The target is a phage tail assembly chaperone from Pyramidobacter.

Target sequence: MADEGTDVKALRDKPVLYPELEYVWNAFATLSGCRQFSIVGAGAIPVSEVLAYCDLMKIGDVEERSDILYLIQAMDNVFLSEINKTKSKTKAK

Starting nanobody binder, numbered sequentially along its chain: QVQLQESGGGLVQPGGSLRLSCAASGSVPLIISNGWYRQPPGKQREWVATIIGLRRTNYADSVKGRFAISRDNAKNTVYLQMNDLKPEDTAVYYCNAQALDSESWGQGTQVTVSS

Predicted complex (target, then binder):
């Protein structure tokens, strides 16, 4: 639990299946602390934070930065869907 | 739910080329990886190629140098360019899409390499 930084089991288990993505999983876990939470739900990890993370880690190649952003957004999409699903369902009713 | 539809299969002579397409539609979460698999007649399904994210590719040894997987993210479409086809490449080809929390398969497209 603490080592994944989330309560979504799929996010915890995917690094085992794709060990070459462990760096991206770690980035996602770190950046999850940068999102805003409100009564209407969790917000996305800001693109600006992903860019800052790449700068910090000295990832300068444009194609690699684009790939990392894509993968983080793919992970964040699942996280946001899980966290916000109940609130969206309640609102619709 | 992601729905996948393959196309581009057919009959081709040895040495020929085909390009398979796999279009994703429906309620699409962002896809972490796509793969191509094939099932030769009377055999088990076997892995052919994978693309992880936008650019990380891996291939089975039997197709390295002849096949190329690619992804057009704007079109939600994955391609398999198959060159220098051989009779042993005859199979039903299936595409696969893996999001973080789900996996989807297409229905398959037949590729037949014969004189």

All structures and binding outcomes here are computed predictions, not measurements.

In the first trial, G to K at binder position 53 with L to I at position 54 is predicted to be strongly unfavorable for binding. In the starting CDR2 loop, G53 grazes target D67, Y70 and L71, while L54 rests against D67 and Y70 and makes a backbone hydrogen bond to D67. The variant cannot be placed reliably on the target. Lysine may be too large for the space glycine occupies, but the two effects cannot be separated.

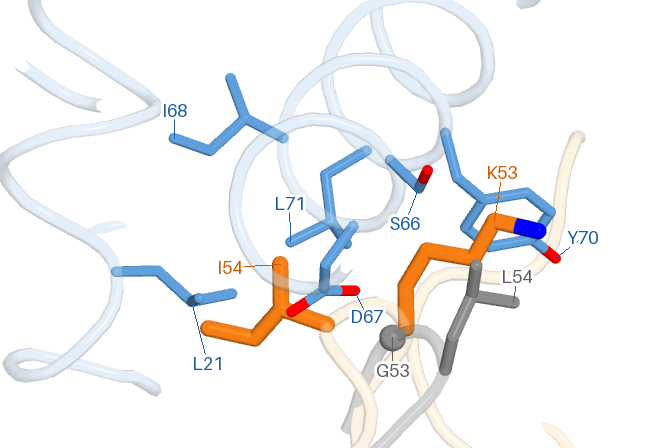
G to K at position 53 and L to I at position 54, laid onto the earlier pose, with old side chains gray, new ones orange and target residues, including D67, Y70 and L71, blue. Throughout, dashed lines are the polar contacts of just the one model drawn; the description keeps to bonds found in a majority of the models.

N to S at position 58 leaves the binder's predicted hold on the target about as it was. The CDR2 asparagine only brushes target E20, and the shorter serine finds no lasting contact, so there is probably little to lose. The starting design is kept.

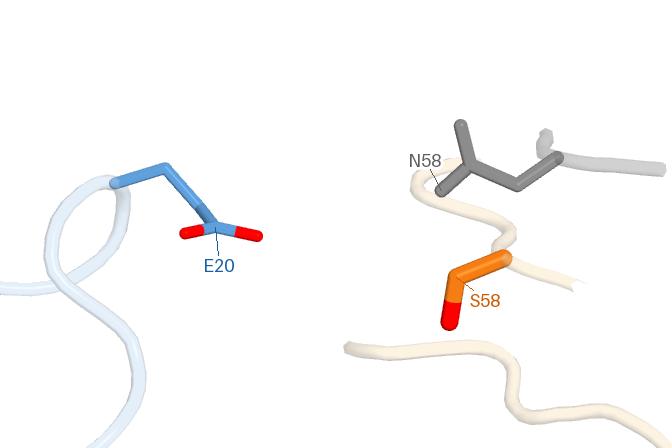
N to S at position 58, with target E20.

Introducing I to F at position 52 raises the binder's predicted affinity. Both side chains sit in CDR2 against target Y18, E20 and L21, and the larger aromatic ring plausibly covers this patch more fully. Elsewhere, binder I32 gains contact with target L21, binder L30 moves from target Q73 and A74 to N77 and V78, and binder R56 loses its salt bridge to target D67. This becomes the best design so far.

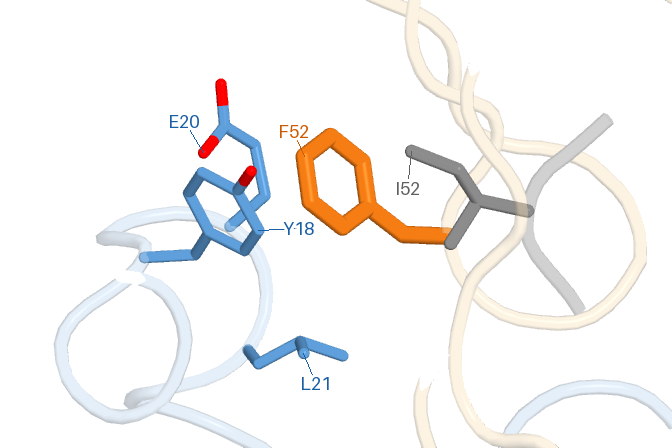
I to F at position 52, with target Y18, E20 and L21.

V to R at position 28 with D to E at position 101 appears highly detrimental to predicted binding. In CDR1, arginine loses valine's faint contact with target Y70. In CDR3, glutamate, like aspartate, lies against target V78 with its negative charge near target E82. The binder shifts and its L30 leaves V78, though neither replacement can be singled out as the cause.

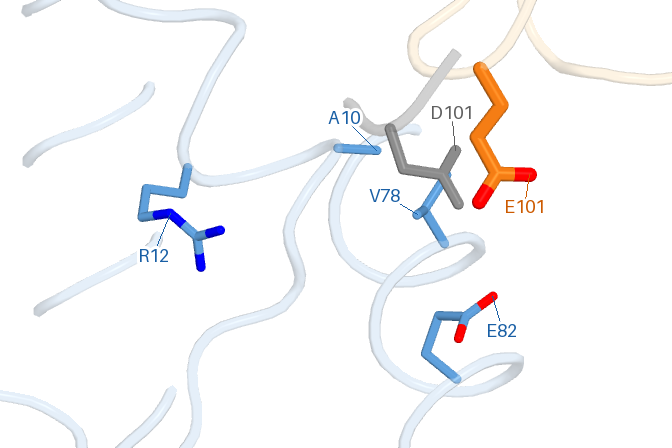
D to E at position 101, with target A10, R12, V78 and E82.

L to M at position 100 is predicted to be unfavorable for binding. Both CDR3 side chains meet the hydrophobic patch of target W25, M75 and V78, so the contacts do not explain the loss. The more flexible methionine may cost more to hold in place.

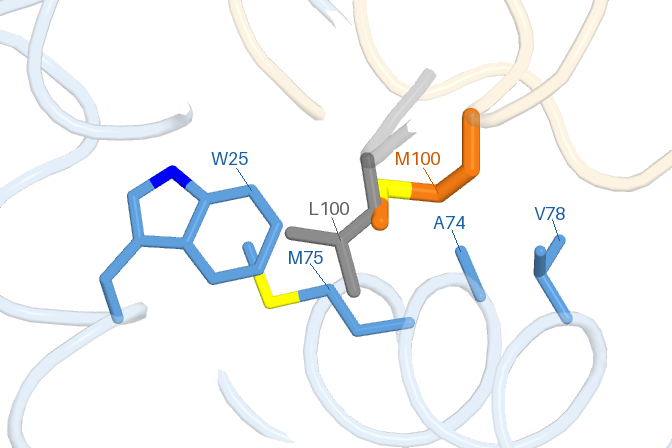
L to M at position 100, with target W25, A74, M75 and V78.

I to T at position 31 leaves the modelled hold looser than in the best design so far. This CDR1 residue keeps its backbone hydrogen bond to target Y70, while neighboring L30 trades target V78 for A74. Isoleucine's nonpolar bulk may support the loop in a way that the smaller, polar threonine cannot.

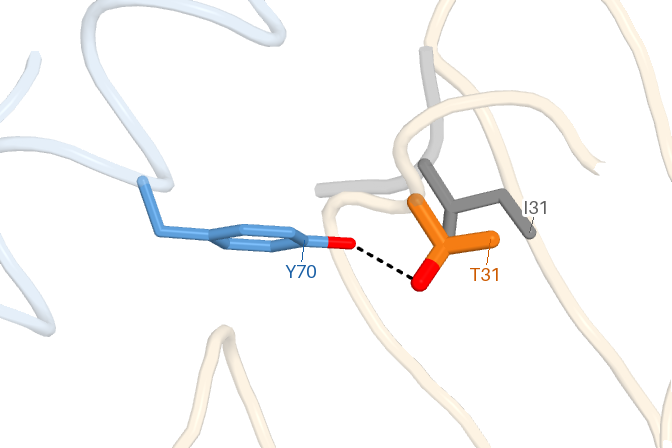
I to T at position 31, with target Y70.

Introducing S to Y at position 104 sharply lowers the computed affinity. Neither residue makes a stable target contact from this CDR3 position, so the bulky ring probably acts indirectly. Binder I32 loses target L21, binder L30 slips from target V78 to Q73 and A74, and binder L100 gains target L11.

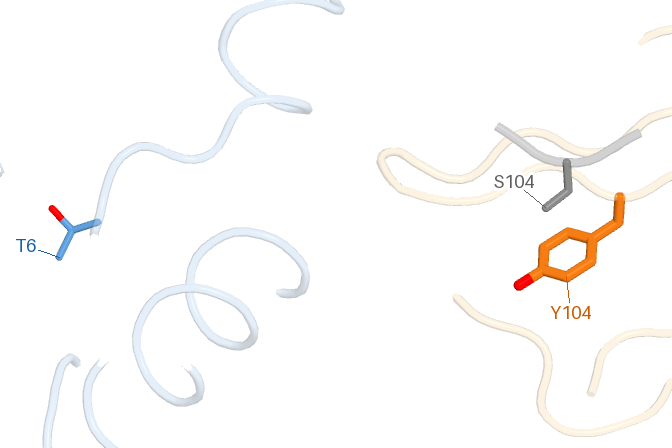
S to Y at position 104, with target T6.

F to P at position 52 with L to K at position 54 appears severely detrimental to modelled binding. F52 had covered target Y18, E20 and L21, and L54 had leaned on target Y70 and hydrogen bonded through the backbone to D67. No dependable bound arrangement emerges for the variant. Proline removes the aromatic ring and may distort CDR2, while lysine puts a charge at a nonpolar contact, so either could contribute.

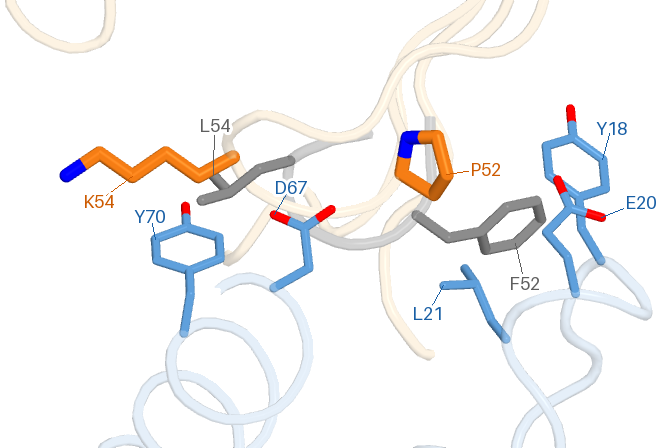
F to P at position 52 and L to K at position 54, with target Y18, E20, L21, D67 and Y70.

P to W at position 29 is predicted to be roughly neutral for binding. The CDR1 proline skims target A74 and N77, whereas tryptophan lies against N77 and forms a backbone hydrogen bond with it. A polar asparagine may offer little reward for so large a ring, and the replacement is not kept.

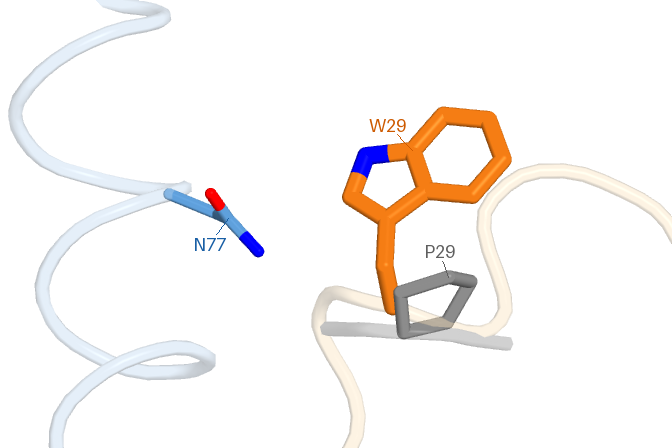
P to W at position 29, with target N77.

P to R at position 29 with S to A at position 33 leaves the predicted hold tighter. Arginine, like proline, makes only glancing contact with target A74 and N77. Further along CDR1, alanine settles against target Y18, which serine scarcely reaches in the preceding design. A methyl group suits an aromatic neighbor and may explain the gain, but this trial isolates neither replacement. Both carry forward.

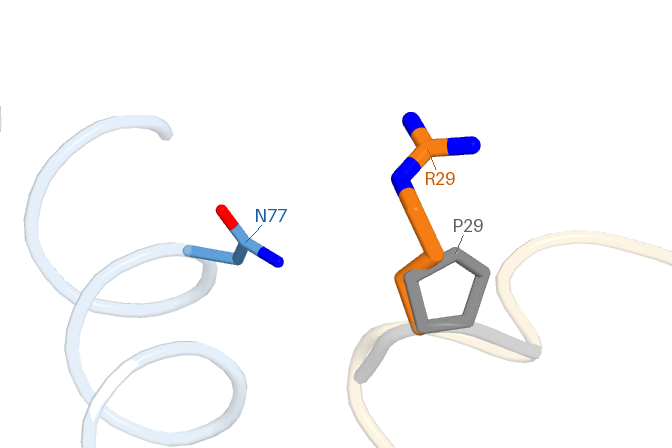
P to R at position 29, with target N77.

Introducing L to N at position 30 raises the expected affinity. Leucine contacts target N77 and V78, while asparagine retains only V78, so added contact does not explain the improvement. A smaller polar side chain may be better suited if this CDR1 position is partly exposed to water. N30 joins the best design so far.

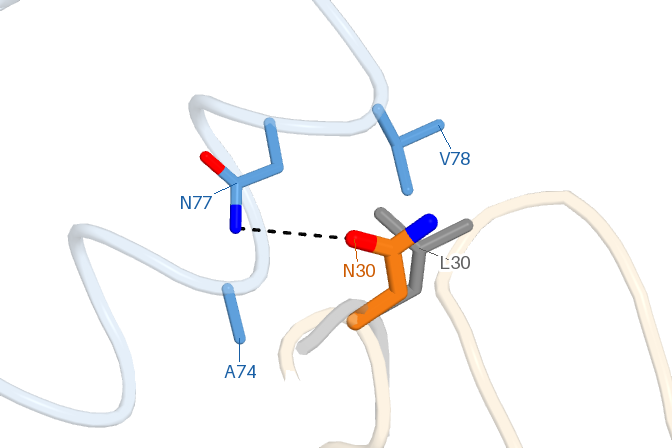
L to N at position 30, with target A74, N77 and V78.

N to R at position 58 with A to L at position 99 appears inconsequential for predicted binding. Binder N58 by now hydrogen bonds to target E20, and arginine substitutes close contact and a salt bridge. Position 99 in CDR3 has no persistent target contact either way, and binder Y37 gains a hydrogen bond to target Y18. The cost of stripping water from the charges may offset the salt bridge. Neither replacement is kept.

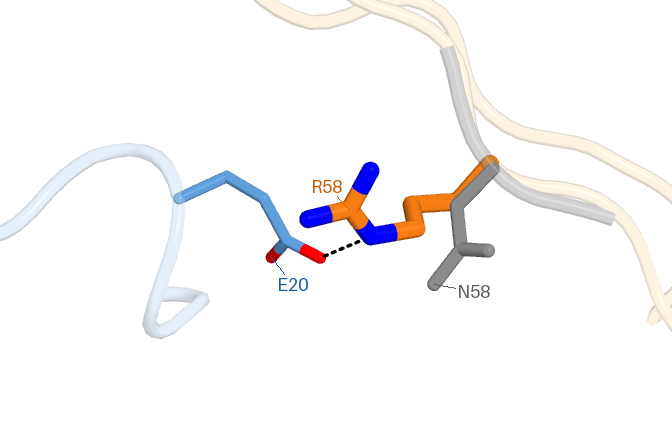
N to R at position 58, with target E20.

I to D at position 31 is computed to be unfavorable for binding. As with threonine, the backbone hydrogen bond to target Y70 survives, leaving no lost contact to blame. The two results together suggest that this position benefits from a larger hydrophobic side chain.

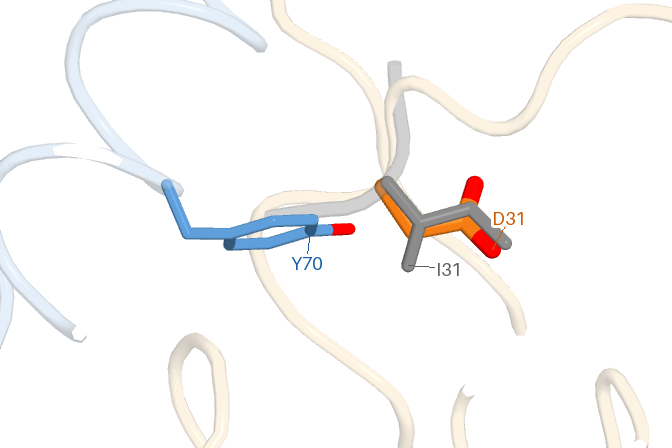
I to D at position 31, with target Y70.

L to T at position 100 leaves the modelled hold much as it was. Threonine keeps target W25 and M75 but gives up P15 and V78, and the binder shifts. Given the methionine result on an earlier design, a compact, branched shape may matter more here than reach. L100 stays.

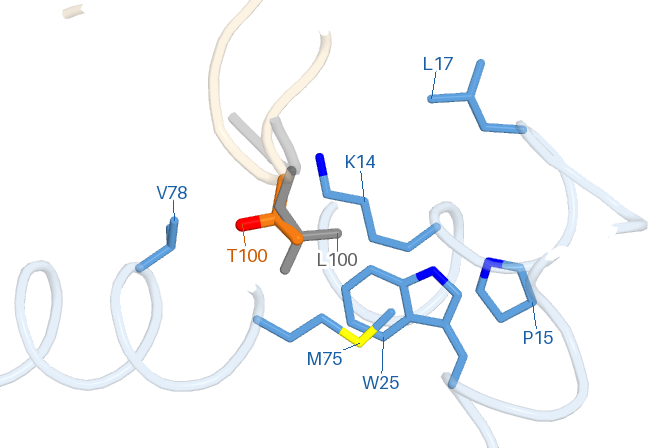
L to T at position 100, with target P15, W25, M75 and V78.

Introducing G to L at position 53 with D to N at position 101 greatly lowers the predicted affinity. Asparagine removes a negative charge beside target V78 and E82, which could ease repulsion, but leucine adds bulk where glycine lies close to target D67, Y70 and L71. The variant has no reliable placement, so crowding at position 53 is only an inference.

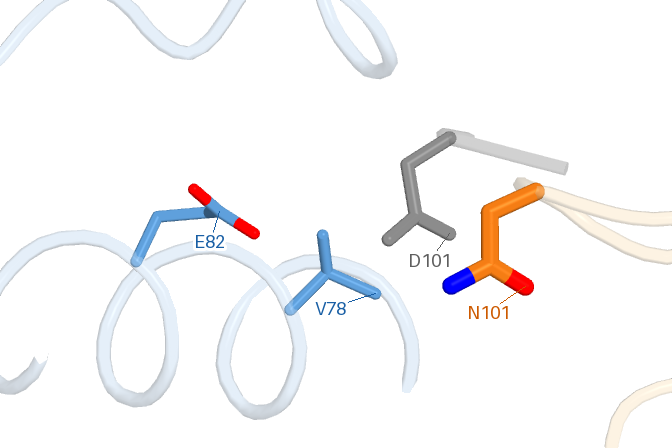
D to N at position 101, with target V78 and E82.

F to G at position 52 with G to L at position 53 appears highly detrimental to computed binding. The pair removes the ring that meets target Y18, E20 and L21 and adds a side chain near target D67, Y70 and L71. Again the bound arrangement is uncertain, and lost packing, crowding or both could be responsible.

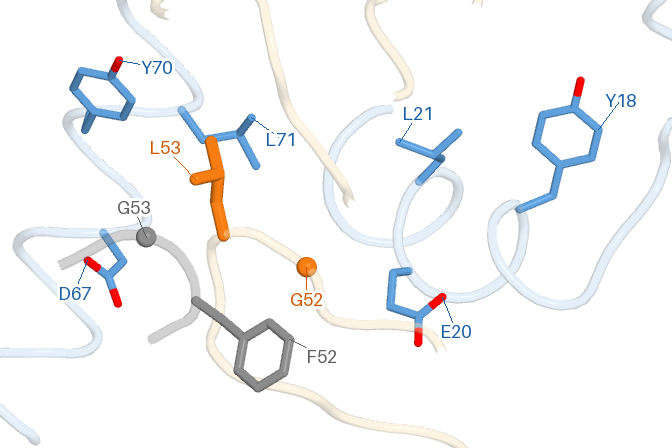
F to G at position 52 and G to L at position 53, with target Y18, E20, L21, D67, Y70 and L71.

The best design overall carries P to R at position 29, L to N at position 30, S to A at position 33 and I to F at position 52. It is predicted to bind far better than the start, with a confidently modelled interface.

Final sequence: QVQLQESGGGLVQPGGSLRLSCAASGSVRNIIANGWYRQPPGKQREWVATIFGLRRTNYADSVKGRFAISRDNAKNTVYLQMNDLKPEDTAVYYCNAQALDSESWGQGTQVTVSS

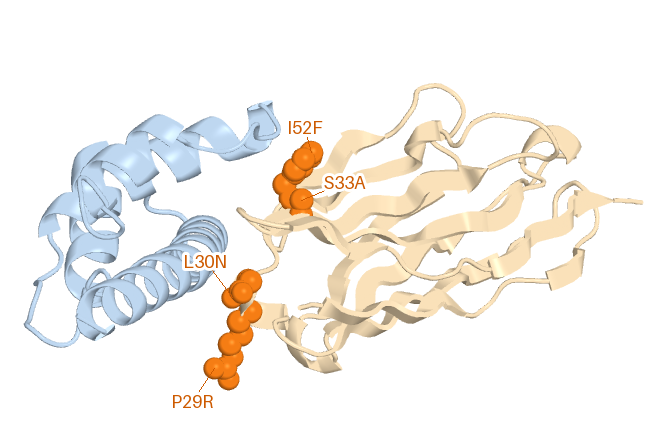
The whole final complex, with the target pale blue, the binder pale orange and side chains that differ from the start as orange spheres.

The predictions favor nonpolar cover for target Y18 and L21, supplied by an aromatic ring at binder position 52 alongside I32 and a small A33. Along the target's helical stretch from E63 to V78, they favor a hydrophobic residue at binder position 31 and asparagine over leucine at 30. Binder R29, I31 and L54 make backbone hydrogen bonds to target N77, Y70 and D67, respectively, although R29 was tested only together with A33. Binder R55 forms a salt bridge with target E63 and binder R71 a hydrogen bond with target Y70, but neither was varied. Target W25 and M75 accept a branched leucine or threonine at binder position 100, and position 58 tolerates several polar side chains.

The predictions disfavor threonine or aspartate at binder position 31, methionine at 100 and tyrosine at 104. They also support keeping F52, G53 and L54 together, since every variant that disturbs this trio fares far worse, although each carries two replacements.